User: Which surface of the target, an OmpR/PhoB-type domain-containing protein from Actinomycetes bacterium, does this 70-residue minibinder cover? These are the starting sequences.
Target: MQMDLSQHTFTIDGKTVALTNTEFQFLQLLMENPQRVFSRNQILEAIGVMKGLGTDHIVDSHASRLRTKIRANGGPEVIAVIRSVGFRLADPLPTEV
Starting binder: LKWVKRKIKKVKKIASENKRRKNKYDPNDPKQRKKYKRYKFWFRLYMAVLNRLEQELAILKALAKLFFHN

The predicted pose of the binder on its target:
Amino acid sequence: MQMDLSQHTFTIDGKTVALTNTEFQFLQLLMENPQRVFSRNQILEAIGVMKGLGTDHIVDSHASRLRTKIRANGGPEVIAVIRSVGFRLADPLPTEV
Amino acid sequence: LKWVKRKIKKVKKIASENKRRKNKYDPNDPKQRKKYKRYKFWFRLYMAVLNRLEQELAILKALAKLFFHN
């Protein structure tokens, strides 16, 4: 059995969405802890990027690409930006009202 | 090993709840279709994460067996 670990694909309304491994790792981190707000540094650490000059924009770029890919294919908002703190998962199970 | 199992349990619970909510709505009814699609999206995405975590667990179990045998 051969697994494809270079990309993560899934389908929205019959349309294929392909996330890079880094994009999927970012989203997976949030999904594993849906109530937690992750700082940019915590996200960089989880996806294996060493903190350095200019690395703060990497997380924002990943978030933007993720959101664009999913929304362009008819998906919902998946990431919430917590101003001055970081990122968390948009609520996948809102209160039913 | 323990942390991965805990993550799997949590992810399964959320996936199951999204599936349950999805099944409450008729996708052919325009009034219900948006909610149906939202829960279906999250169910499928959580299943993808679950599959990856299950693969991670299988790898960790294999490594643990190697330490136990030698």

Advisor: It covers a greasy patch with charged edges. The target's Phe10, Ile12, Phe24, Leu27, Met31, Ile70, Val78 and Leu89 form the nonpolar middle. Asp13, Glu32, Asp91 and Glu96 supply negative charge around it, and a proline-rich loop, Pro92 to Pro94, runs along one side. Two binder helices lie here. Helix 2 places Phe41, Trp42, Leu45 and Val49 over the middle, while helix 1 runs past Glu32, Pro34 and Leu93. Both the structures and the binding effects discussed here are calculated, not measured in an experiment. The starting design is the first baseline.

User: Take helix 2 first. What does the triple mutant F41R, L45I, A48L do?

Advisor: It is predicted to bind far more weakly, so the baseline stays. In the baseline, the binder's Phe41 touches the target's Ile12, Ile70, Pro76 and Val78, and Leu45 fills in against Phe10, Leu27 and Met31. Ala48 only grazes Phe24. The mutant has no reliable predicted placement, so its new contacts can't be read. A charged arginine in a greasy pocket is a plausible cause, but the three mutations aren't separated.

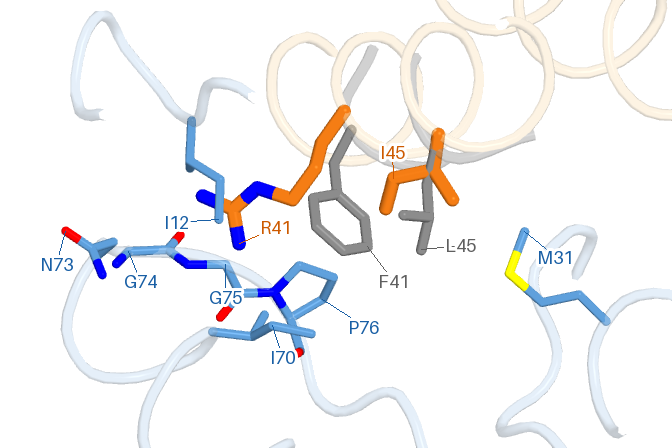
F41R and L45I, laid onto the earlier design's pose, with the target's Ile12, Met31, Ile70, Asn73, Gly74, Gly75 and Pro76; old side chains are gray, new ones orange and target residues blue. Only one of the repeated predictions is pictured each time, with dashes for its possible hydrogen bonds; the description keeps to bonds found in a majority of the models.

User: On helix 1, what happens with K7Y alone?

Advisor: The modelled interaction gets much weaker, and the baseline is kept. Lys7 lies against the target's Glu32 and forms a salt bridge with it. Tyr7 still touches Glu32 but has no positive charge to pair with the acid, which probably accounts for much of the loss. Elsewhere, the binder's Arg52 also loses its H-bond to the target's Asn21.

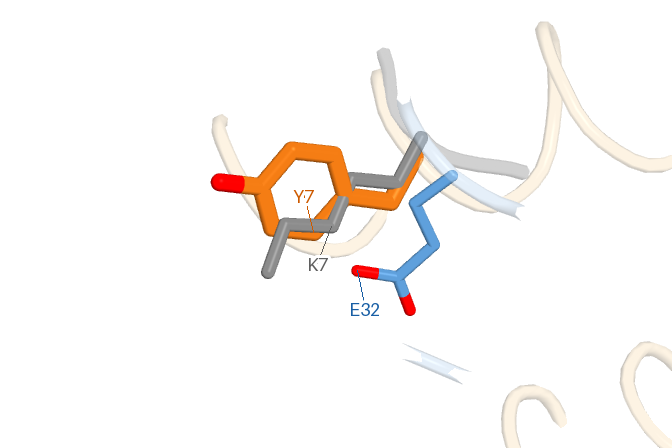
K7Y beside the target's Glu32.

User: And K37R, F41I and Y46R together, all on helix 2?

Advisor: This mutant is predicted to impair binding by a large margin, and the baseline is unchanged. Arg37 keeps the salt bridge that Lys37 makes with the target's Asp13. Ile41 still reaches Ile12 and Pro76 but loses Ile70 and Val78. Arg46 keeps Met31 but gives up Tyr46's H-bond to that residue's backbone and its contact with Pro92. The smaller side chain at 41 and the lost aromatic at 46 may both contribute; the mutant can't divide the blame.

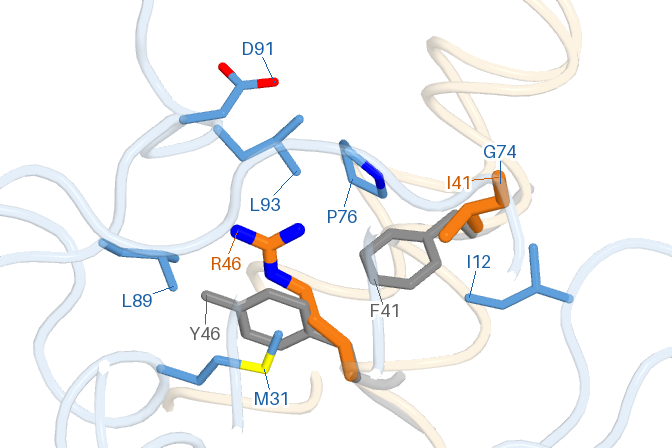
F41I and Y46R with the target's Ile12, Met31, Gly74, Pro76, Leu89, Asp91 and Leu93.

User: What about the gentler-looking set Y39F, L45I, Y46F?

Advisor: Predicted binding is far weaker here too, so nothing carries forward. Tyr39 sits at the edge of the target's Pro92 and Pro94, Leu45 is buried against Phe10, Leu27 and Met31, and Tyr46 bonds to the backbone of Met31. The mutant's placement is too uncertain to compare contacts. Y46F does remove the hydroxyl, and with it any side-chain H-bond, which may matter, though L45I or Y39F could be responsible instead.

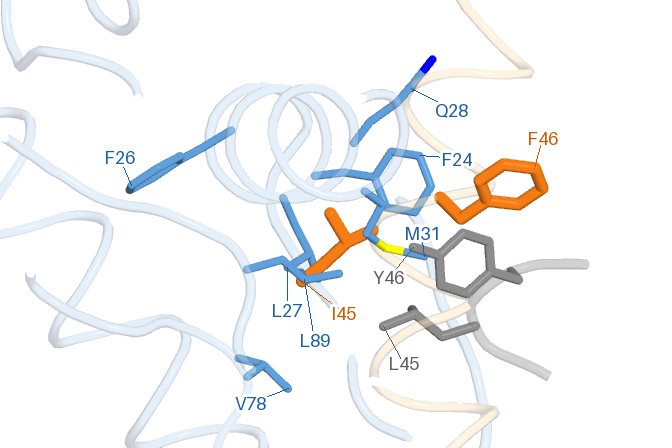
L45I and Y46F, laid onto the earlier design's pose, with the target's Phe24, Phe26, Leu27, Gln28, Met31, Val78 and Leu89.

User: Now one mutation per helix: E17S on helix 1 and V49L on helix 2?

Advisor: It is predicted to bind more weakly, and the baseline holds. Glu17 rests against the target's Leu93, whereas the shorter Ser17 has no steady contact. Leu49 keeps Gln28 and Met31 but loses Val49's contact with Phe24. The binder's Asn18 also drops away from Leu93. Lost contact area is a reasonable explanation, with the two mutations unresolved.

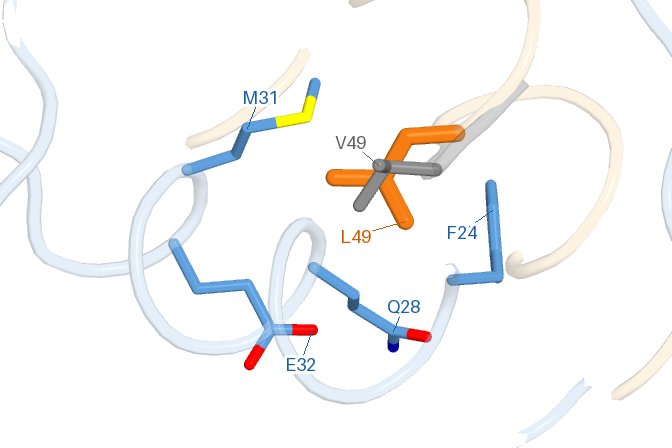
V49L with the target's Phe24, Gln28, Met31 and Glu32.

User: How does F41Q with L45P fare?

Advisor: The modelled interaction gets far weaker, leaving the baseline in place. These are the same two central positions, Phe41 over the target's Ile12, Ile70, Pro76 and Val78, and Leu45 over Phe10, Leu27 and Met31. No dependable placement emerges for the mutant. Glutamine is polar where the surface is greasy, and proline tends to disrupt a helix, so either could be harmful.

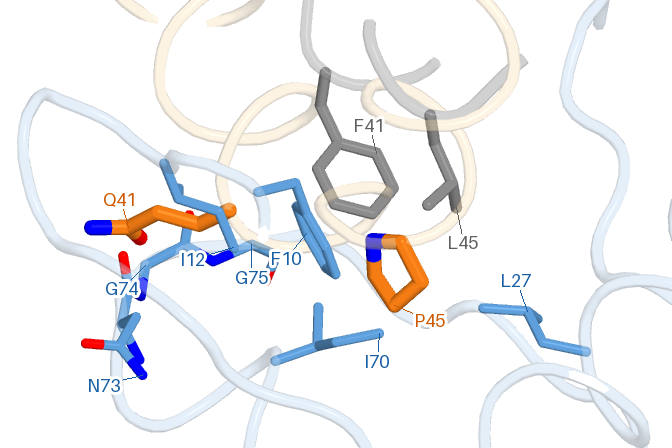
F41Q and L45P, laid onto the earlier design's pose, with the target's Phe10, Ile12, Leu27, Ile70, Asn73, Gly74 and Gly75.

User: What does A48K do by itself?

Advisor: It leaves predicted binding about the same, so it isn't adopted. Ala48 only grazes the target's Phe24. Lys48 lies against Phe24 and forms an H-bond to the backbone of Thr9, and the binder's Arg38 gains a salt bridge with Asp91. The contacts don't explain why these additions bring no net gain.

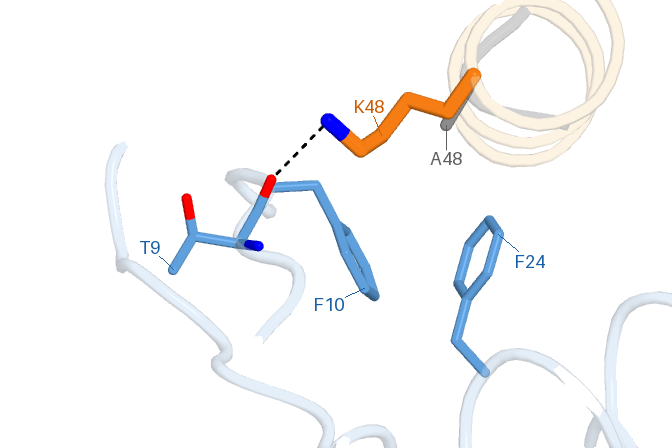
A48K with the target's Thr9, Phe10 and Phe24.

User: Back on helix 1, what do K10R and N18L do together?

Advisor: This mutant is predicted to improve binding and becomes the new baseline. Arg10 keeps Lys10's H-bond to the backbone of the target's Glu32 and adds one to Asn33. Leu18 touches Pro92 as well as Leu93, the only one of the two that Asn18 reaches. The binder's Tyr25 and Tyr39 also gain H-bonds to Glu96. A nonpolar side chain suits the proline and leucine, but the gain belongs to the pair.

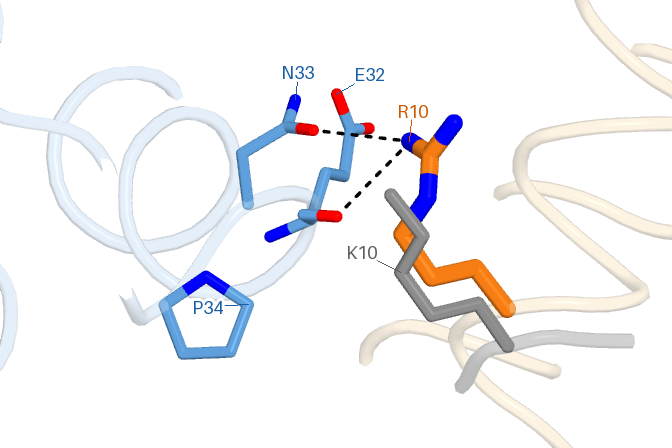
K10R with the target's Glu32, Asn33 and Pro34.

User: From that baseline, what about R20K, A48K and R52I?

Advisor: Predicted binding is stronger, and all three mutations are carried forward. Residue 20, on helix 1, has no steady target contact before or after. On helix 2, Lys48 touches the target's His8 and Phe24, where Ala48 touches only Phe24. Ile52 keeps Arg52's contact with Phe24 while giving up H-bonds to His8, Asn21 and Gln28. A nonpolar residue beside Phe24 may compensate for those bonds, but the mutant doesn't isolate R52I.

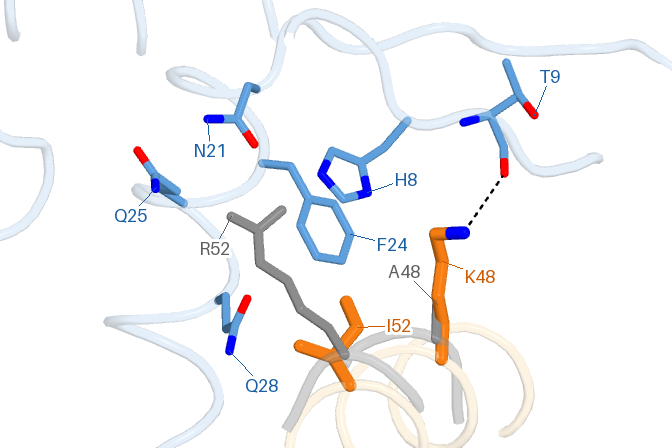
R52I and A48K with the target's His8, Thr9, Asn21, Phe24, Gln25 and Gln28.

User: Next, E17H on helix 1 with K37Q and Y46W on helix 2?

Advisor: It is predicted to diminish binding severely; the baseline remains. His17 keeps the contact with the target's Leu93. Gln37 only brushes Asp13 and loses Lys37's salt bridge. Trp46 still covers Met31 and Leu89 and adds Pro34, but the H-bond to Met31's backbone is gone. The binder's Arg10 also loses Asn33. Lost polar bonds are a likely factor, shared among three mutations.

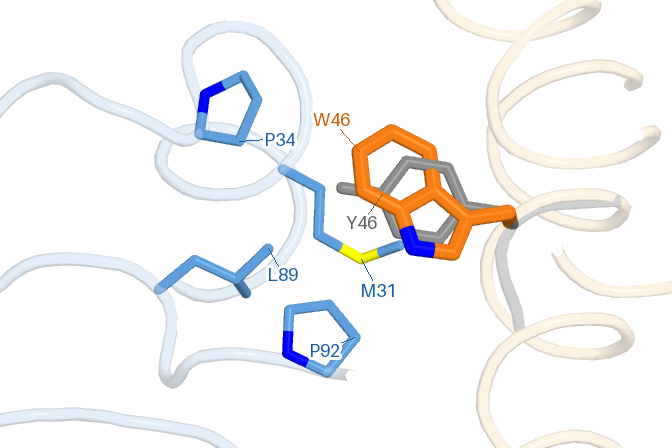
Y46W with the target's Met31, Pro34, Leu89 and Pro92.

User: Does helix 1 accept asparagines, as K7N and L18N?

Advisor: The pair is predicted to bind more weakly, so the baseline stays. Asn7 has only a marginal contact with the target's Glu32 and no salt bridge. Asn18 keeps Leu93 but loses Pro92. Both changes fit the loss: one removes a charge facing an acid, the other a nonpolar side chain facing a proline.

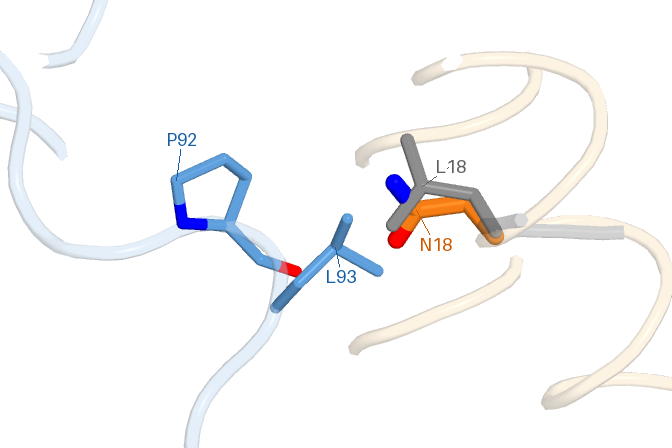
L18N with the target's Pro92 and Leu93.

User: What if R21E, on helix 1, joins Y25K in the loop that follows?

Advisor: Predicted binding is weaker, and neither mutation is kept. Arg21 touches the target's Leu93 and Glu96 and bonds to the backbone of Pro94; Glu21 is left with a faint contact to Leu93. Lys25 lacks the H-bond that Tyr25 makes to Glu96, and the binder's Lys24 and Tyr39 lose their bonds to Glu96 too. Placing a negative charge near Glu96 probably hurts, though Y25K may add to the damage.

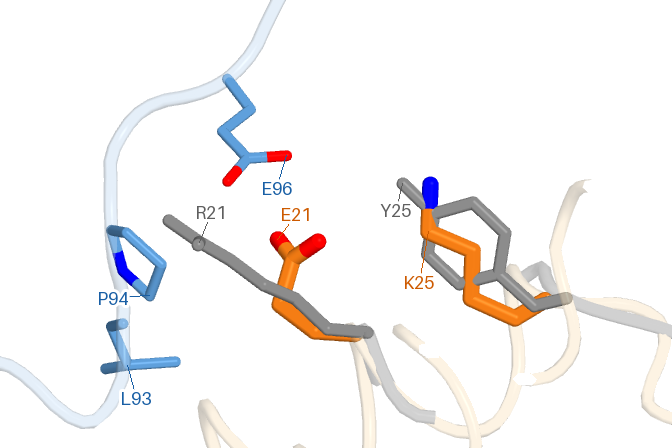
R21E and Y25K with the target's Leu93, Pro94 and Glu96.

User: And L18Y on helix 1 with R38K on helix 2?

Advisor: This mutant is predicted to impair binding, leaving the baseline as it is. Tyr18 keeps the target's Leu93 but not Pro92. Lys38 trades Arg38's H-bond to the backbone of Asp91 for a salt bridge with Asp91, and also touches Pro76. Meanwhile the binder's Arg21 and Lys24 lose their contacts with Glu96. That weakened edge may explain the result, but its cause could be either mutation.

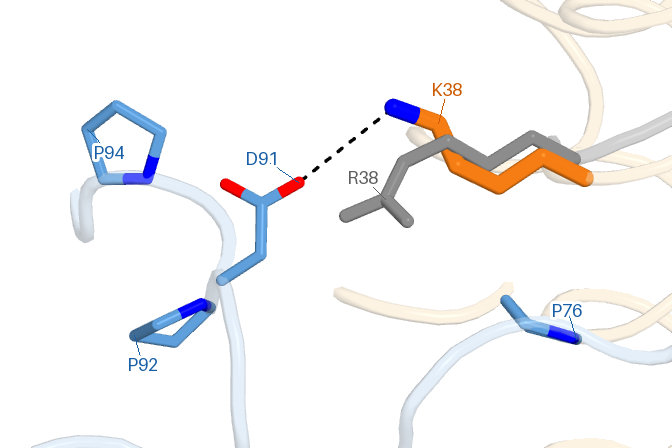
R38K with the target's Pro76, Asp91, Pro92 and Pro94.

User: What does R44K do on helix 2?

Advisor: Predicted binding is essentially unchanged, so the baseline keeps Arg44. Arg44 forms an H-bond to the target's Thr11; Lys44 does the same and adds one to Thr11's backbone. Both side chains are long, positively charged and able to form H-bonds, which probably makes them interchangeable here.

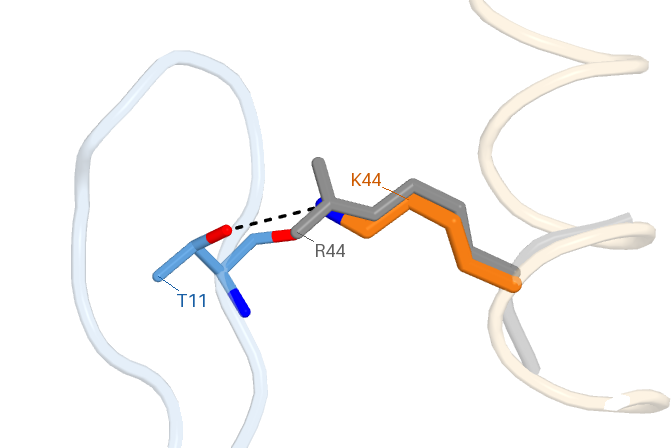
R44K with the target's Thr11.

User: What about L1M, at the binder's first residue?

Advisor: It is predicted to boost binding, and the L1M mutant becomes the baseline. Yet position 1 lies in a loop with no steady target contact, whether it holds leucine or methionine. The contacts offer no explanation, so this gain teaches little about the interface.

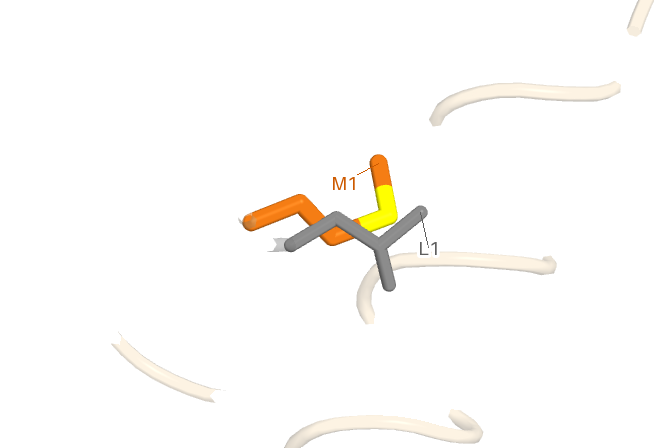
L1M at the binder's first position, with no target residue close enough to be drawn.

User: With Met1 in place, how do K7Y, R10N and R38Y behave together?

Advisor: The modelled interaction gets weaker, and none of the three is adopted. Tyr7 touches the target's Glu32 without a salt bridge, and Asn10 loses Arg10's H-bonds to Glu32's backbone and Asn33. Tyr38 keeps the backbone H-bonds to Asp91 and Pro92 and gains contact with Pro76 and Pro92. Removing two positive charges near Glu32 is a plausible reason, though R38Y isn't cleared.

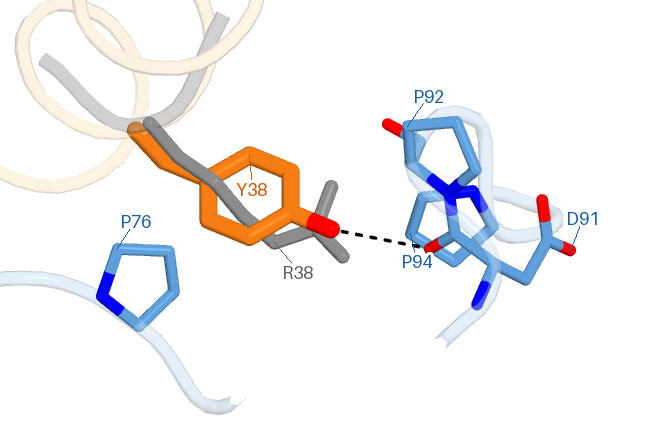
R38Y with the target's Pro76, Asp91, Pro92 and Pro94.

User: And I14T on helix 1 with L53F on helix 2?

Advisor: It is predicted to bind far more weakly; the baseline is untouched. Ile14 sits against the target's Pro34, a contact the smaller, more polar Thr14 loses. Phe53 makes fuller contact with Gln28 and Glu32 than Leu53 does. Even so, Arg10, Arg44 and Tyr46 on the binder lose H-bonds to the target. The bulk of Phe53 may disturb the fit, but I14T could equally be at fault.

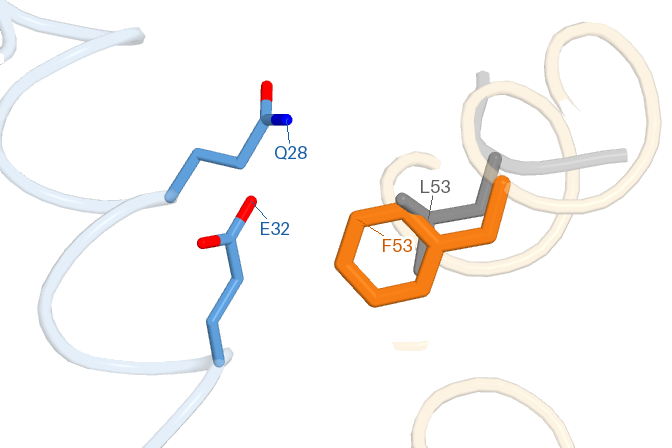
L53F with the target's Gln28 and Glu32.

User: How about E17L with K37V?

Advisor: Predicted binding holds level, so the baseline doesn't change. Leu17 keeps the contact with the target's Leu93. Val37 still touches Asp13 but can't form Lys37's salt bridge. The binder's Arg33 forms one with Asp13 instead, which may be why the lost charge costs so little.

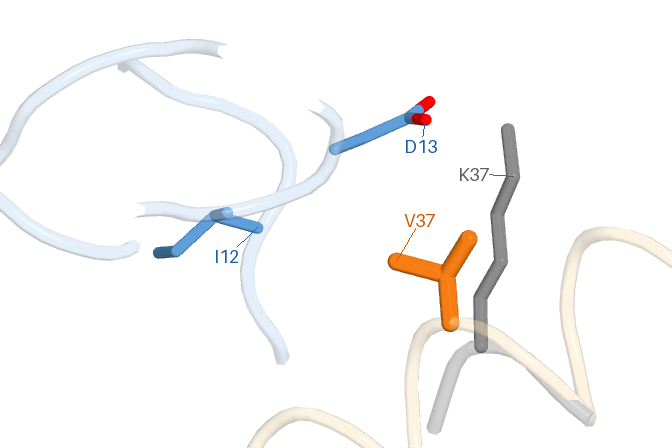
K37V with the target's Ile12 and Asp13.

User: And Y46R with L53E, both on helix 2?

Advisor: Predicted binding is far weaker, and the baseline stands. Tyr46 bonds to the backbone of the target's Met31 and covers Met31 and Leu89; Leu53 lies at the fringe of Gln28 and Glu32. The mutant's predicted position isn't trustworthy enough to show what replaces them. Glu53 would put a negative charge near Glu32, a possible problem alongside the loss of Tyr46.

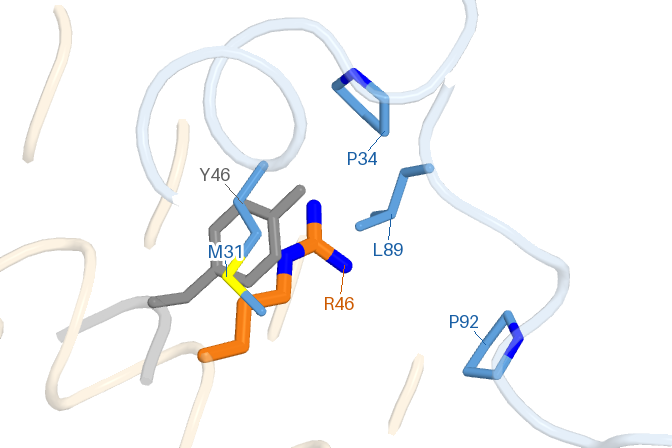
Y46R with the target's Met31, Pro34, Leu89 and Pro92.

User: Which design is best overall, and how does it differ from the start?

Advisor: The L1M mutant is. It carries K10R, N18L, R20K, A48K, R52I and L1M, and is predicted to bind far more tightly than the starting design.
Final binder: MKWVKRKIKRVKKIASELKKRKNKYDPNDPKQRKKYKRYKFWFRLYMKVLNILEQELAILKALAKLFFHN

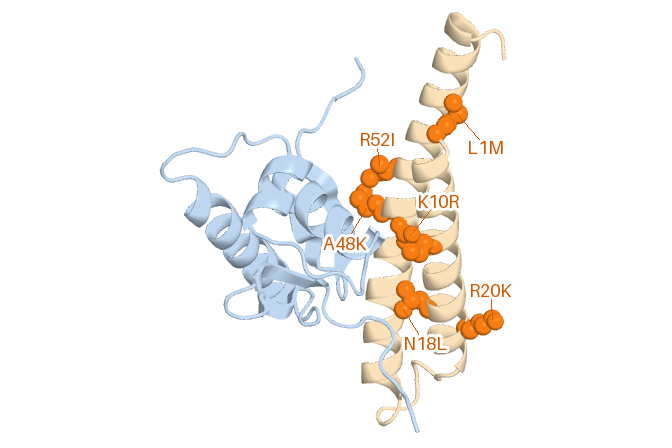
The whole final complex, with the target pale blue, the binder pale orange and the side chains that differ from the start shown as orange spheres.

User: So what does this target want from a binder?

Advisor: The predictions favor a nonpolar centre on helix 2, ringed by positive and H-bonding side chains. Phe41, Leu45 and Tyr46 look like the core: every mutant that alters them is far weaker, though always with several mutations at once. Keep a large aromatic at 41, leucine at 45, and at 46 a tyrosine, which both covers Met31 and bonds to its backbone. Val49 and Ile52 suit the area around Phe24, and Leu53 is best left alone.

On helix 1, Lys7 facing Glu32 has the clearest support, because K7Y is harmful by itself. Arg10, Ile14 and Leu18 are favored beside Asn33, Pro34 and Pro92, with evidence only from combinations. Near Glu96, keep Arg21, Lys24 and Tyr25, and avoid adding negative charge.

Some positions are more forgiving. Arginine and lysine perform alike at 44, and the E17L, K37V pair is tolerated, so a salt bridge from residue 37 isn't essential. Lys48 is neutral alone but belongs to a favorable set. The main things to avoid are polar or charged residues in the greasy centre, proline within helix 2, and the loss of positive charge opposite Glu32.